A proline in a loop, next to an arginine and near an exposed β-strand, marked the site that a 67-residue minibinder was modelled to occupy. The target was immunity protein 50 of a polymorphic toxin system from Kribbella.

Target sequence: MTPYENLPGFDTYVLEESWVLDVTARPGSVVFRLDLVLTPEHPRYKLPHPGNNLFYLDGQLVFEEVTDLEWVAQGAPPAIDATGEIDYGHIDTMTWDSGLYELQGDWGEMRVRARAARLVLDDSGSGDRSS

Starting binder: NDPYVVYRKKLPGTDIYLDLWFDKETGDLVAVAEVHPDGRLILRPPTPEEIEEYADDYEKWIRENLQ

Nothing here was measured: the structures were predicted, and every outcome was inferred from them.

In the starting model, the binder's fourth strand paired with the target's exposed strand, Leu41 and Leu43 making backbone hydrogen bonds to target Trp71 and Leu69. Binder Arg40 and Ile42 lay against target Val72 and Glu70. Binder Tyr4, Trp21 and Ala31 gathered around target Pro27, and Asp2 formed a salt bridge with target Arg26. Each mutant was made from, and compared with, the best design so far, called the parent sequence.

## Mutant 1

Changing binder aspartate 2 to glutamate and leucine 43 to glutamate was predicted to be severely damaging. Asp2 had paired with target Arg26, and Leu43 had rested against target Ala25, Arg26 and Leu69; the mutant could not be placed reliably. Burying a carboxylate was a plausible cost, although the two mutations were not separated.

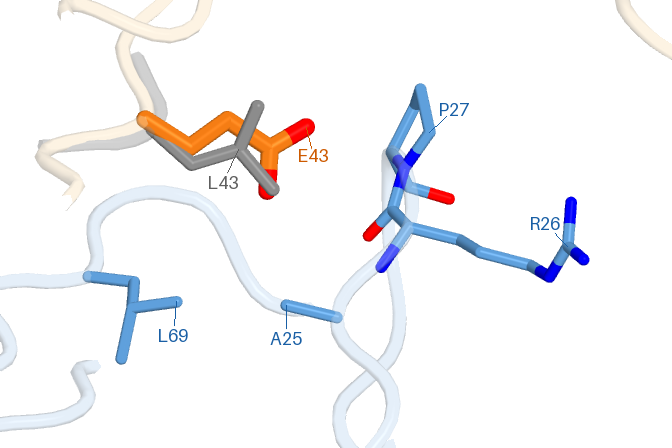
Leucine 43 to glutamate, overlaid on the parent's pose, with the old side chain gray, the new one orange, and target Ala25, Arg26, Pro27 and Leu69 blue. Here and below, any dashes link polar atoms that lie close in one sampled model; the description keeps to bonds found in a majority of the models.

## Mutant 2

On its own, leucine 43 to arginine was computed to be highly unfavorable. No dependable complex emerged. A positive charge probably suited neither the nonpolar surface of target Ala25 and Leu69 nor the like charge of nearby Arg26.

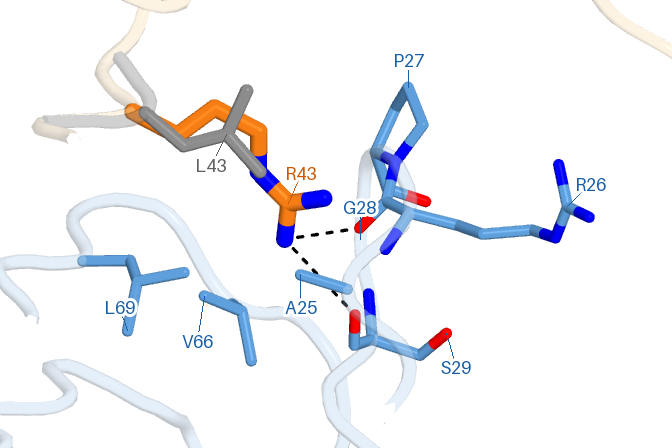
Leucine 43 to arginine, with target Ala25, Arg26, Pro27, Gly28, Ser29, Val66 and Leu69.

## Mutant 3

Leucine 41 to glutamine, combined with leucine 43 to arginine, was predicted to be damaging. Polar groups replaced the hydrocarbon that had met target Trp71 and Leu69, and the binder's position became uncertain. The contacts did not explain why the loss was smaller than with arginine alone.

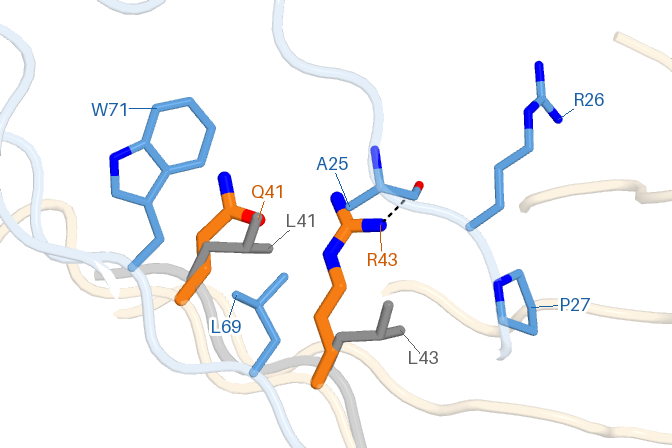
Leucine 41 to glutamine and leucine 43 to arginine, with target Ala25, Arg26, Pro27, Leu69 and Trp71.

## Mutant 4

Together, valine 30 to isoleucine and leucine 41 to aspartate were computed to be strongly unfavorable. Val30, in the binder's third strand, had only grazed target Pro27, whereas Leu41 had engaged target Trp71 through both backbone and side chain. Aspartate, charged and poorly suited to strands, was the likelier reason that no convincing pose remained.

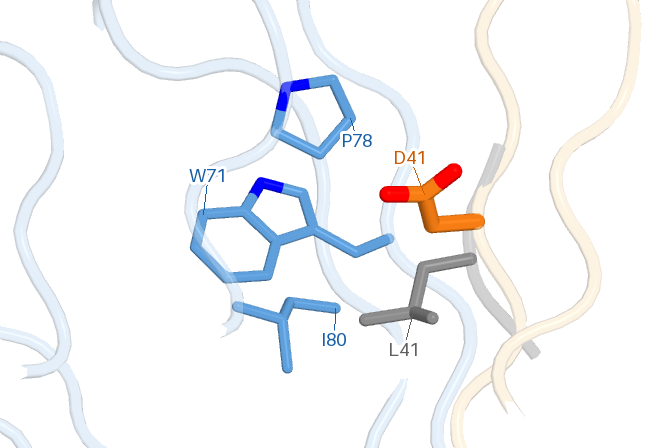
Leucine 41 to aspartate, beside target Trp71, Pro78 and Ile80.

## Mutant 5

The pairing of aspartate 2 to arginine with arginine 40 to histidine was predicted to be very damaging. The salt bridge to target Arg26 and the fourth strand's contact with target Val72 gave way to an ill-defined complex. Repulsion between the new arginine and Arg26 may have contributed, but the histidine's share was unknown.

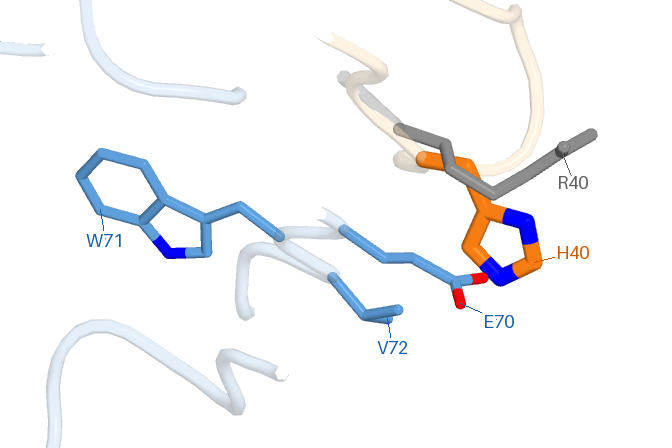
Arginine 40 to histidine, opposite target Glu70, Trp71 and Val72.

## Mutant 6

Aspartate 2 to tyrosine was computed to be unfavorable. A neutral ring in this binder loop could not reproduce the salt bridge to target Arg26, and the docking became unreliable. The result suggested that the charge pair helped to position the binder.

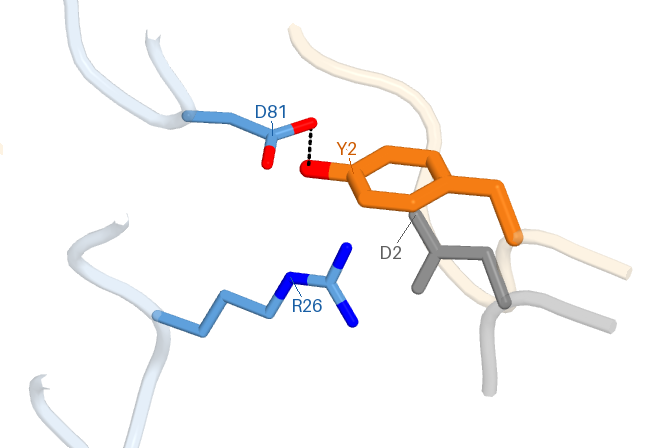
Aspartate 2 to tyrosine, near target Arg26 and Asp81.

## Mutant 7

Arginine 44 to alanine was predicted to be tolerated, with no real change, and was not carried forward. Either residue at this fourth-strand position merely brushed target Thr67 and Asp68. Despite the nearby acid, the arginine apparently contributed little.

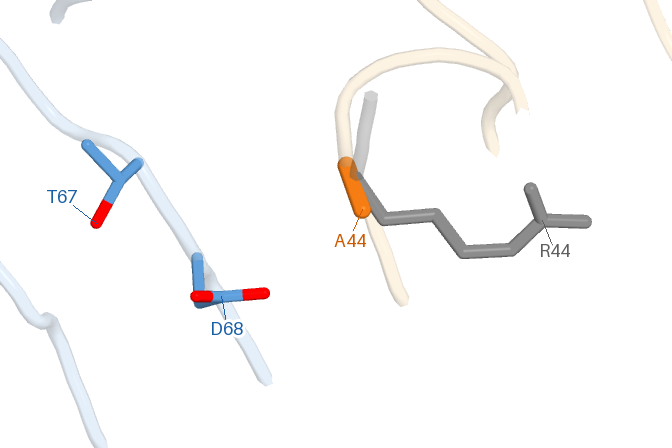
Arginine 44 to alanine, beside target Thr67 and Asp68.

## Mutant 8

Replacing tyrosine 4 with valine was computed to be highly unfavorable. Tyr4 had reached from the binder's first strand to target Pro27, and without it no pose was trustworthy. Aromatic faces associate well with proline rings, and valine probably lacked both the reach and the flat surface.

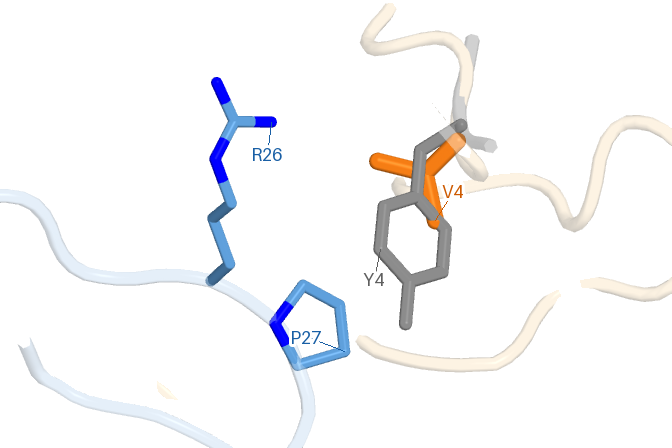
Tyrosine 4 to valine, overlaid on the parent's pose, with target Arg26 and Pro27.

## Mutant 9

Valine 30 to tryptophan was predicted to be severely damaging. The valine had made only glancing contact with target Pro27, yet the mutant had no well-defined placement. The indole may have been too large for the space around the proline: a light contact need not mean spare room.

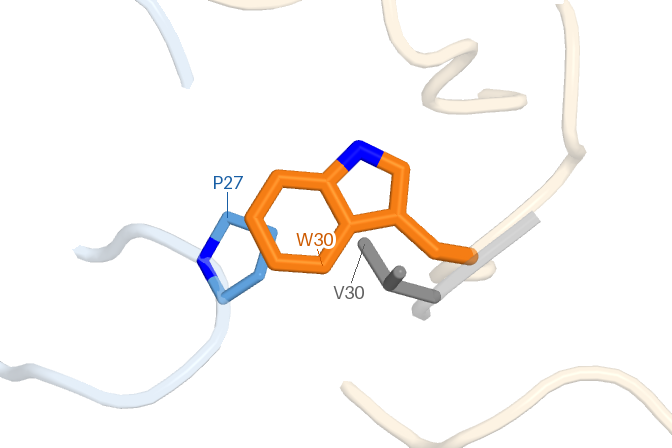
Valine 30 to tryptophan, next to target Pro27.

## Mutant 10

A mutant carrying leucine 43 to isoleucine and proline 45 to leucine was computed to be unfavorable. Leu43 had fitted against target Ala25, Arg26 and Leu69, while Pro45, in the following loop, had skimmed target Thr67 and Asp68. The new arrangement was uncertain. Isoleucine's branch near the backbone may have fitted poorly, though that mutation was not tried alone.

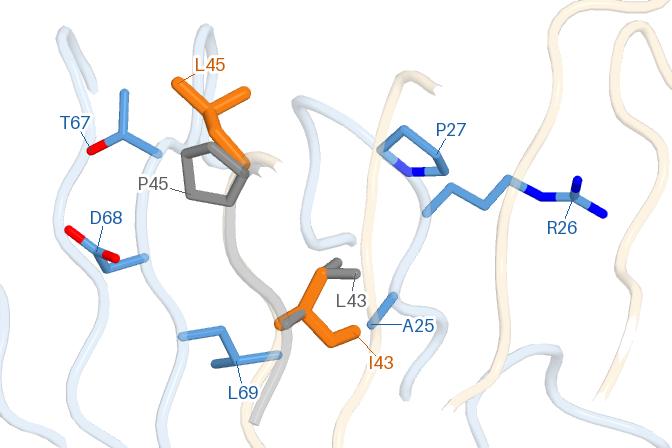
Leucine 43 to isoleucine and proline 45 to leucine, with target Ala25 to Pro27 and Thr67 to Leu69.

## Mutant 11

Shortening leucine 43 to alanine was predicted to be tolerated, without gain, so the parent sequence stayed. Alanine lost the contacts with target Ala25 and Arg26 but still touched Leu69 and kept its backbone hydrogen bond. Strand pairing thus seemed to survive a small side chain here more readily than a charged one.

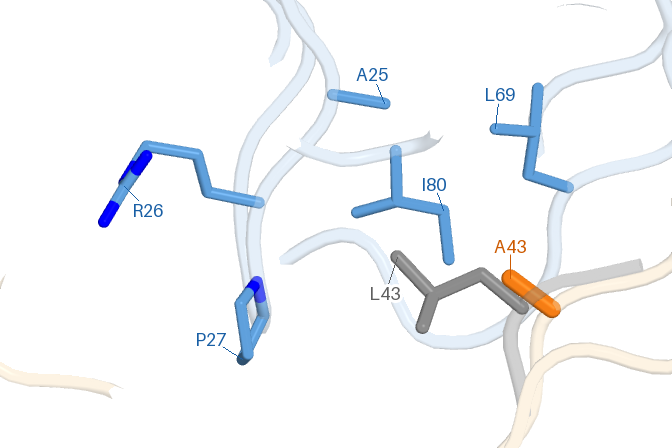
Leucine 43 to alanine, with target Ala25, Arg26, Pro27, Leu69 and Ile80.

## Mutant 12

Valine 5 to isoleucine with tryptophan 21 to valine was computed to be strongly unfavorable. Val5, in the first strand, had no persistent target contact, but Trp21, in the second, had covered target Arg26 and Pro27. Removing that broad ring was the more plausible reason that the model found no secure pose.

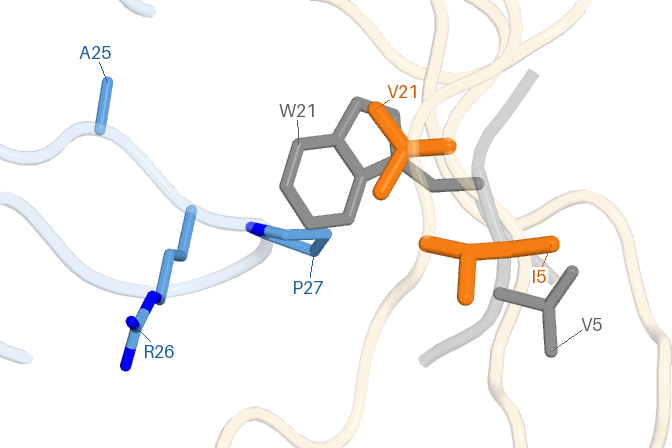
Tryptophan 21 to valine and valine 5 to isoleucine, with target Ala25, Arg26 and Pro27.

## Mutant 13

In combination, tyrosine 4 to isoleucine and leucine 41 to isoleucine were predicted to be very damaging. The original residues had met target Pro27 and Trp71, respectively; their replacements could not be located with confidence. As with valine at position 4, hydrophobicity seemed no substitute for a ring, though Ile41 may also have mattered.

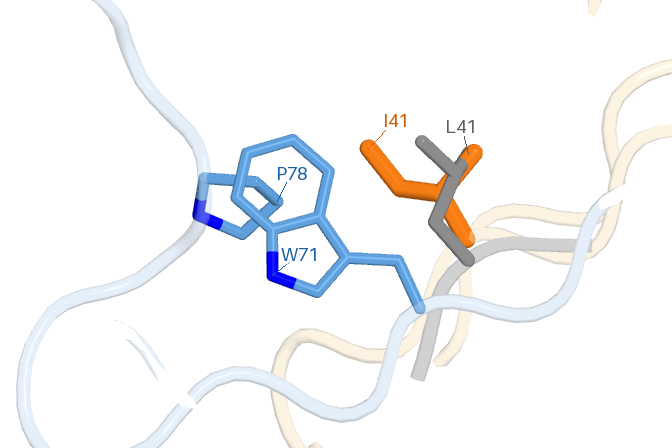
Leucine 41 to isoleucine, overlaid on the parent's pose, with target Trp71 and Pro78.

## Mutant 14

Aspartate 2 to asparagine and tryptophan 21 to phenylalanine were jointly computed to be unfavorable. One removed the charge facing target Arg26, and the other shrank the ring over Arg26 and Pro27. Either could have accounted for the poorly determined complex.

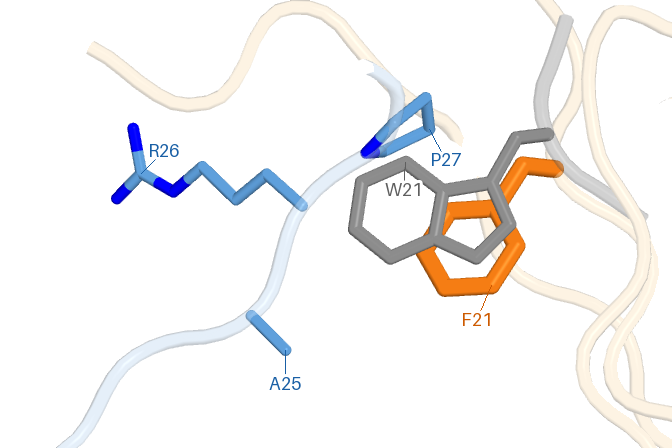
Tryptophan 21 to phenylalanine, near target Ala25, Arg26 and Pro27.

## Mutant 15

Leucine 43 to methionine was predicted to be advantageous, and this mutant became the parent sequence. Methionine retained the contacts with target Ala25, Arg26 and Leu69, including the backbone hydrogen bond, and also reached Pro27. Its flexible, unbranched chain probably followed the surface more closely without introducing a charge.

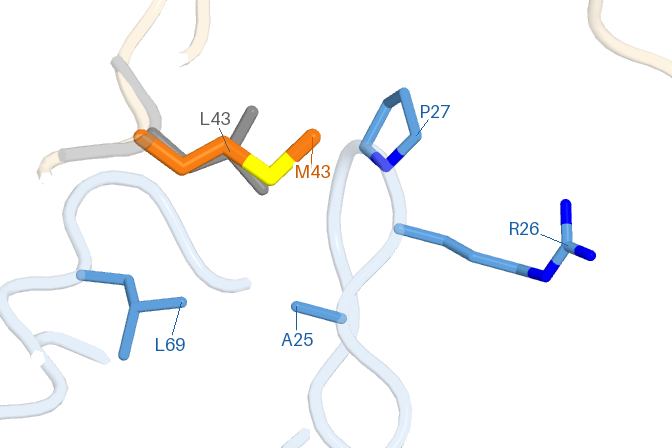
Leucine 43 to methionine, among target Ala25, Arg26, Pro27 and Leu69.

## Mutant 16

Added to the new parent sequence, tyrosine 17 to isoleucine and leucine 41 to phenylalanine were computed to be favorable, and both were kept. Position 17, in the second strand, had no lasting target contact before or after. Phe41 preserved the backbone hydrogen bond to target Trp71, while its packing shifted from Trp71 to Leu69. The ring may have covered this hydrophobic patch better, but neither mutation was tested separately.

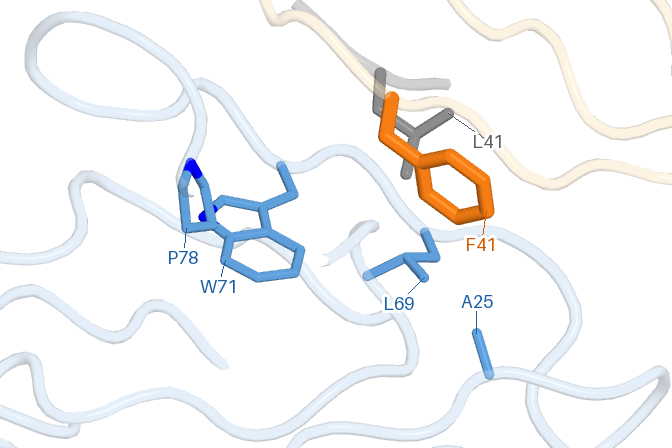
Leucine 41 to phenylalanine, with target Ala25, Leu69, Trp71 and Pro78.

## Mutant 17

Tyrosine 58 to phenylalanine was predicted to be neutral and was not retained. Neither residue, in the binder's helix, consistently touched the target, so the hydroxyl presumably had no role at the interface.

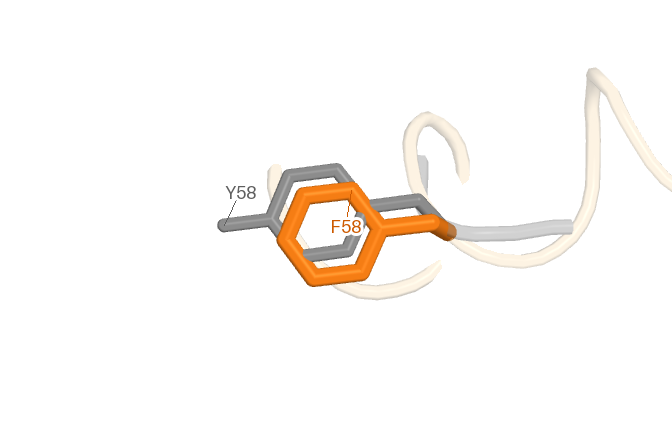
Tyrosine 58 to phenylalanine, with no target residue near enough to draw.

## Mutant 18

Valine 35 to tyrosine, together with proline 45 to leucine, was computed to be favorable, and both entered the parent sequence. Position 35, in the third strand, made no regular target contact in either form. Where Pro45 had skimmed target Thr67 and Asp68, Leu45 settled against Thr67, and binder Met43 renewed its contact with target Pro27. The extra packing plausibly helped, and hinted that Ile43 had been the liability in mutant 10, although a contribution from Tyr35 could not be excluded.

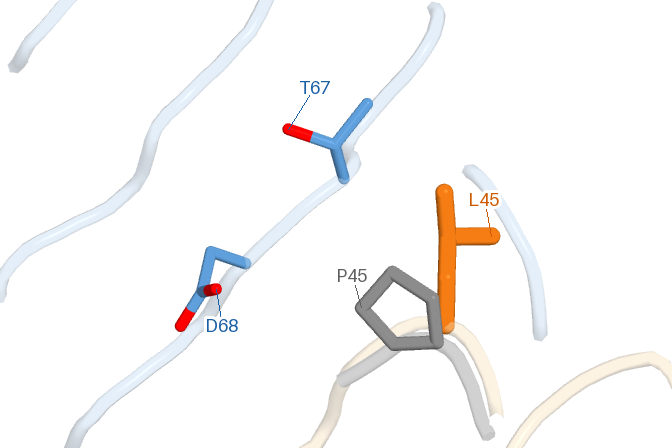
Proline 45 to leucine, beside target Thr67 and Asp68.

## The final design and the site's preferences

Mutant 18 was the best design overall, predicted to be far more favorable than the start. It carried Ile17, Tyr35, Phe41, Met43 and Leu45, and its interface was modelled with confidence.

Final binder: NDPYVVYRKKLPGTDIILDLWFDKETGDLVAVAEYHPDGRFIMRLPTPEEIEEYADDYEKWIRENLQ

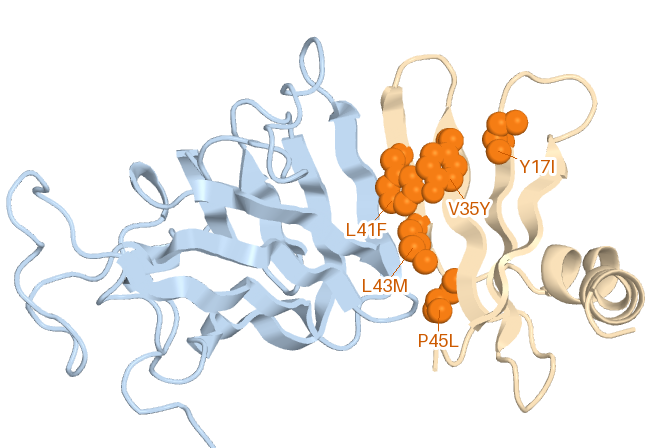
The whole final complex, with the target pale blue, the binder pale orange and the side chains that differ from the start as orange spheres.

The predictions favored a binder strand hydrogen-bonded to the backbone of target Leu69 and Trp71, with nonpolar side chains at binder positions 41 and 43. In the final model, Phe41 met target Ala25, Leu69 and Trp71, while Met43 spanned Ala25, Arg26, Pro27 and Leu69. Binder Arg40, Ile42 and Leu45 extended the interface along target Val72, Glu70 and Thr67. Around target Arg26 and Pro27, the preferred binder residues were an acid at position 2, aromatic rings at 4 and 21, and the original small side chains at 30 and 31.

Binder positions 44 and 58 each accepted the one substitution tried. The predictions argued against charge at position 43, a bulky ring at 30, and loss of Asp2 or Tyr4. Less directly, since only double mutants tested them, they also disfavored polar residues at 41, isoleucine at 43 and smaller replacements for Trp21.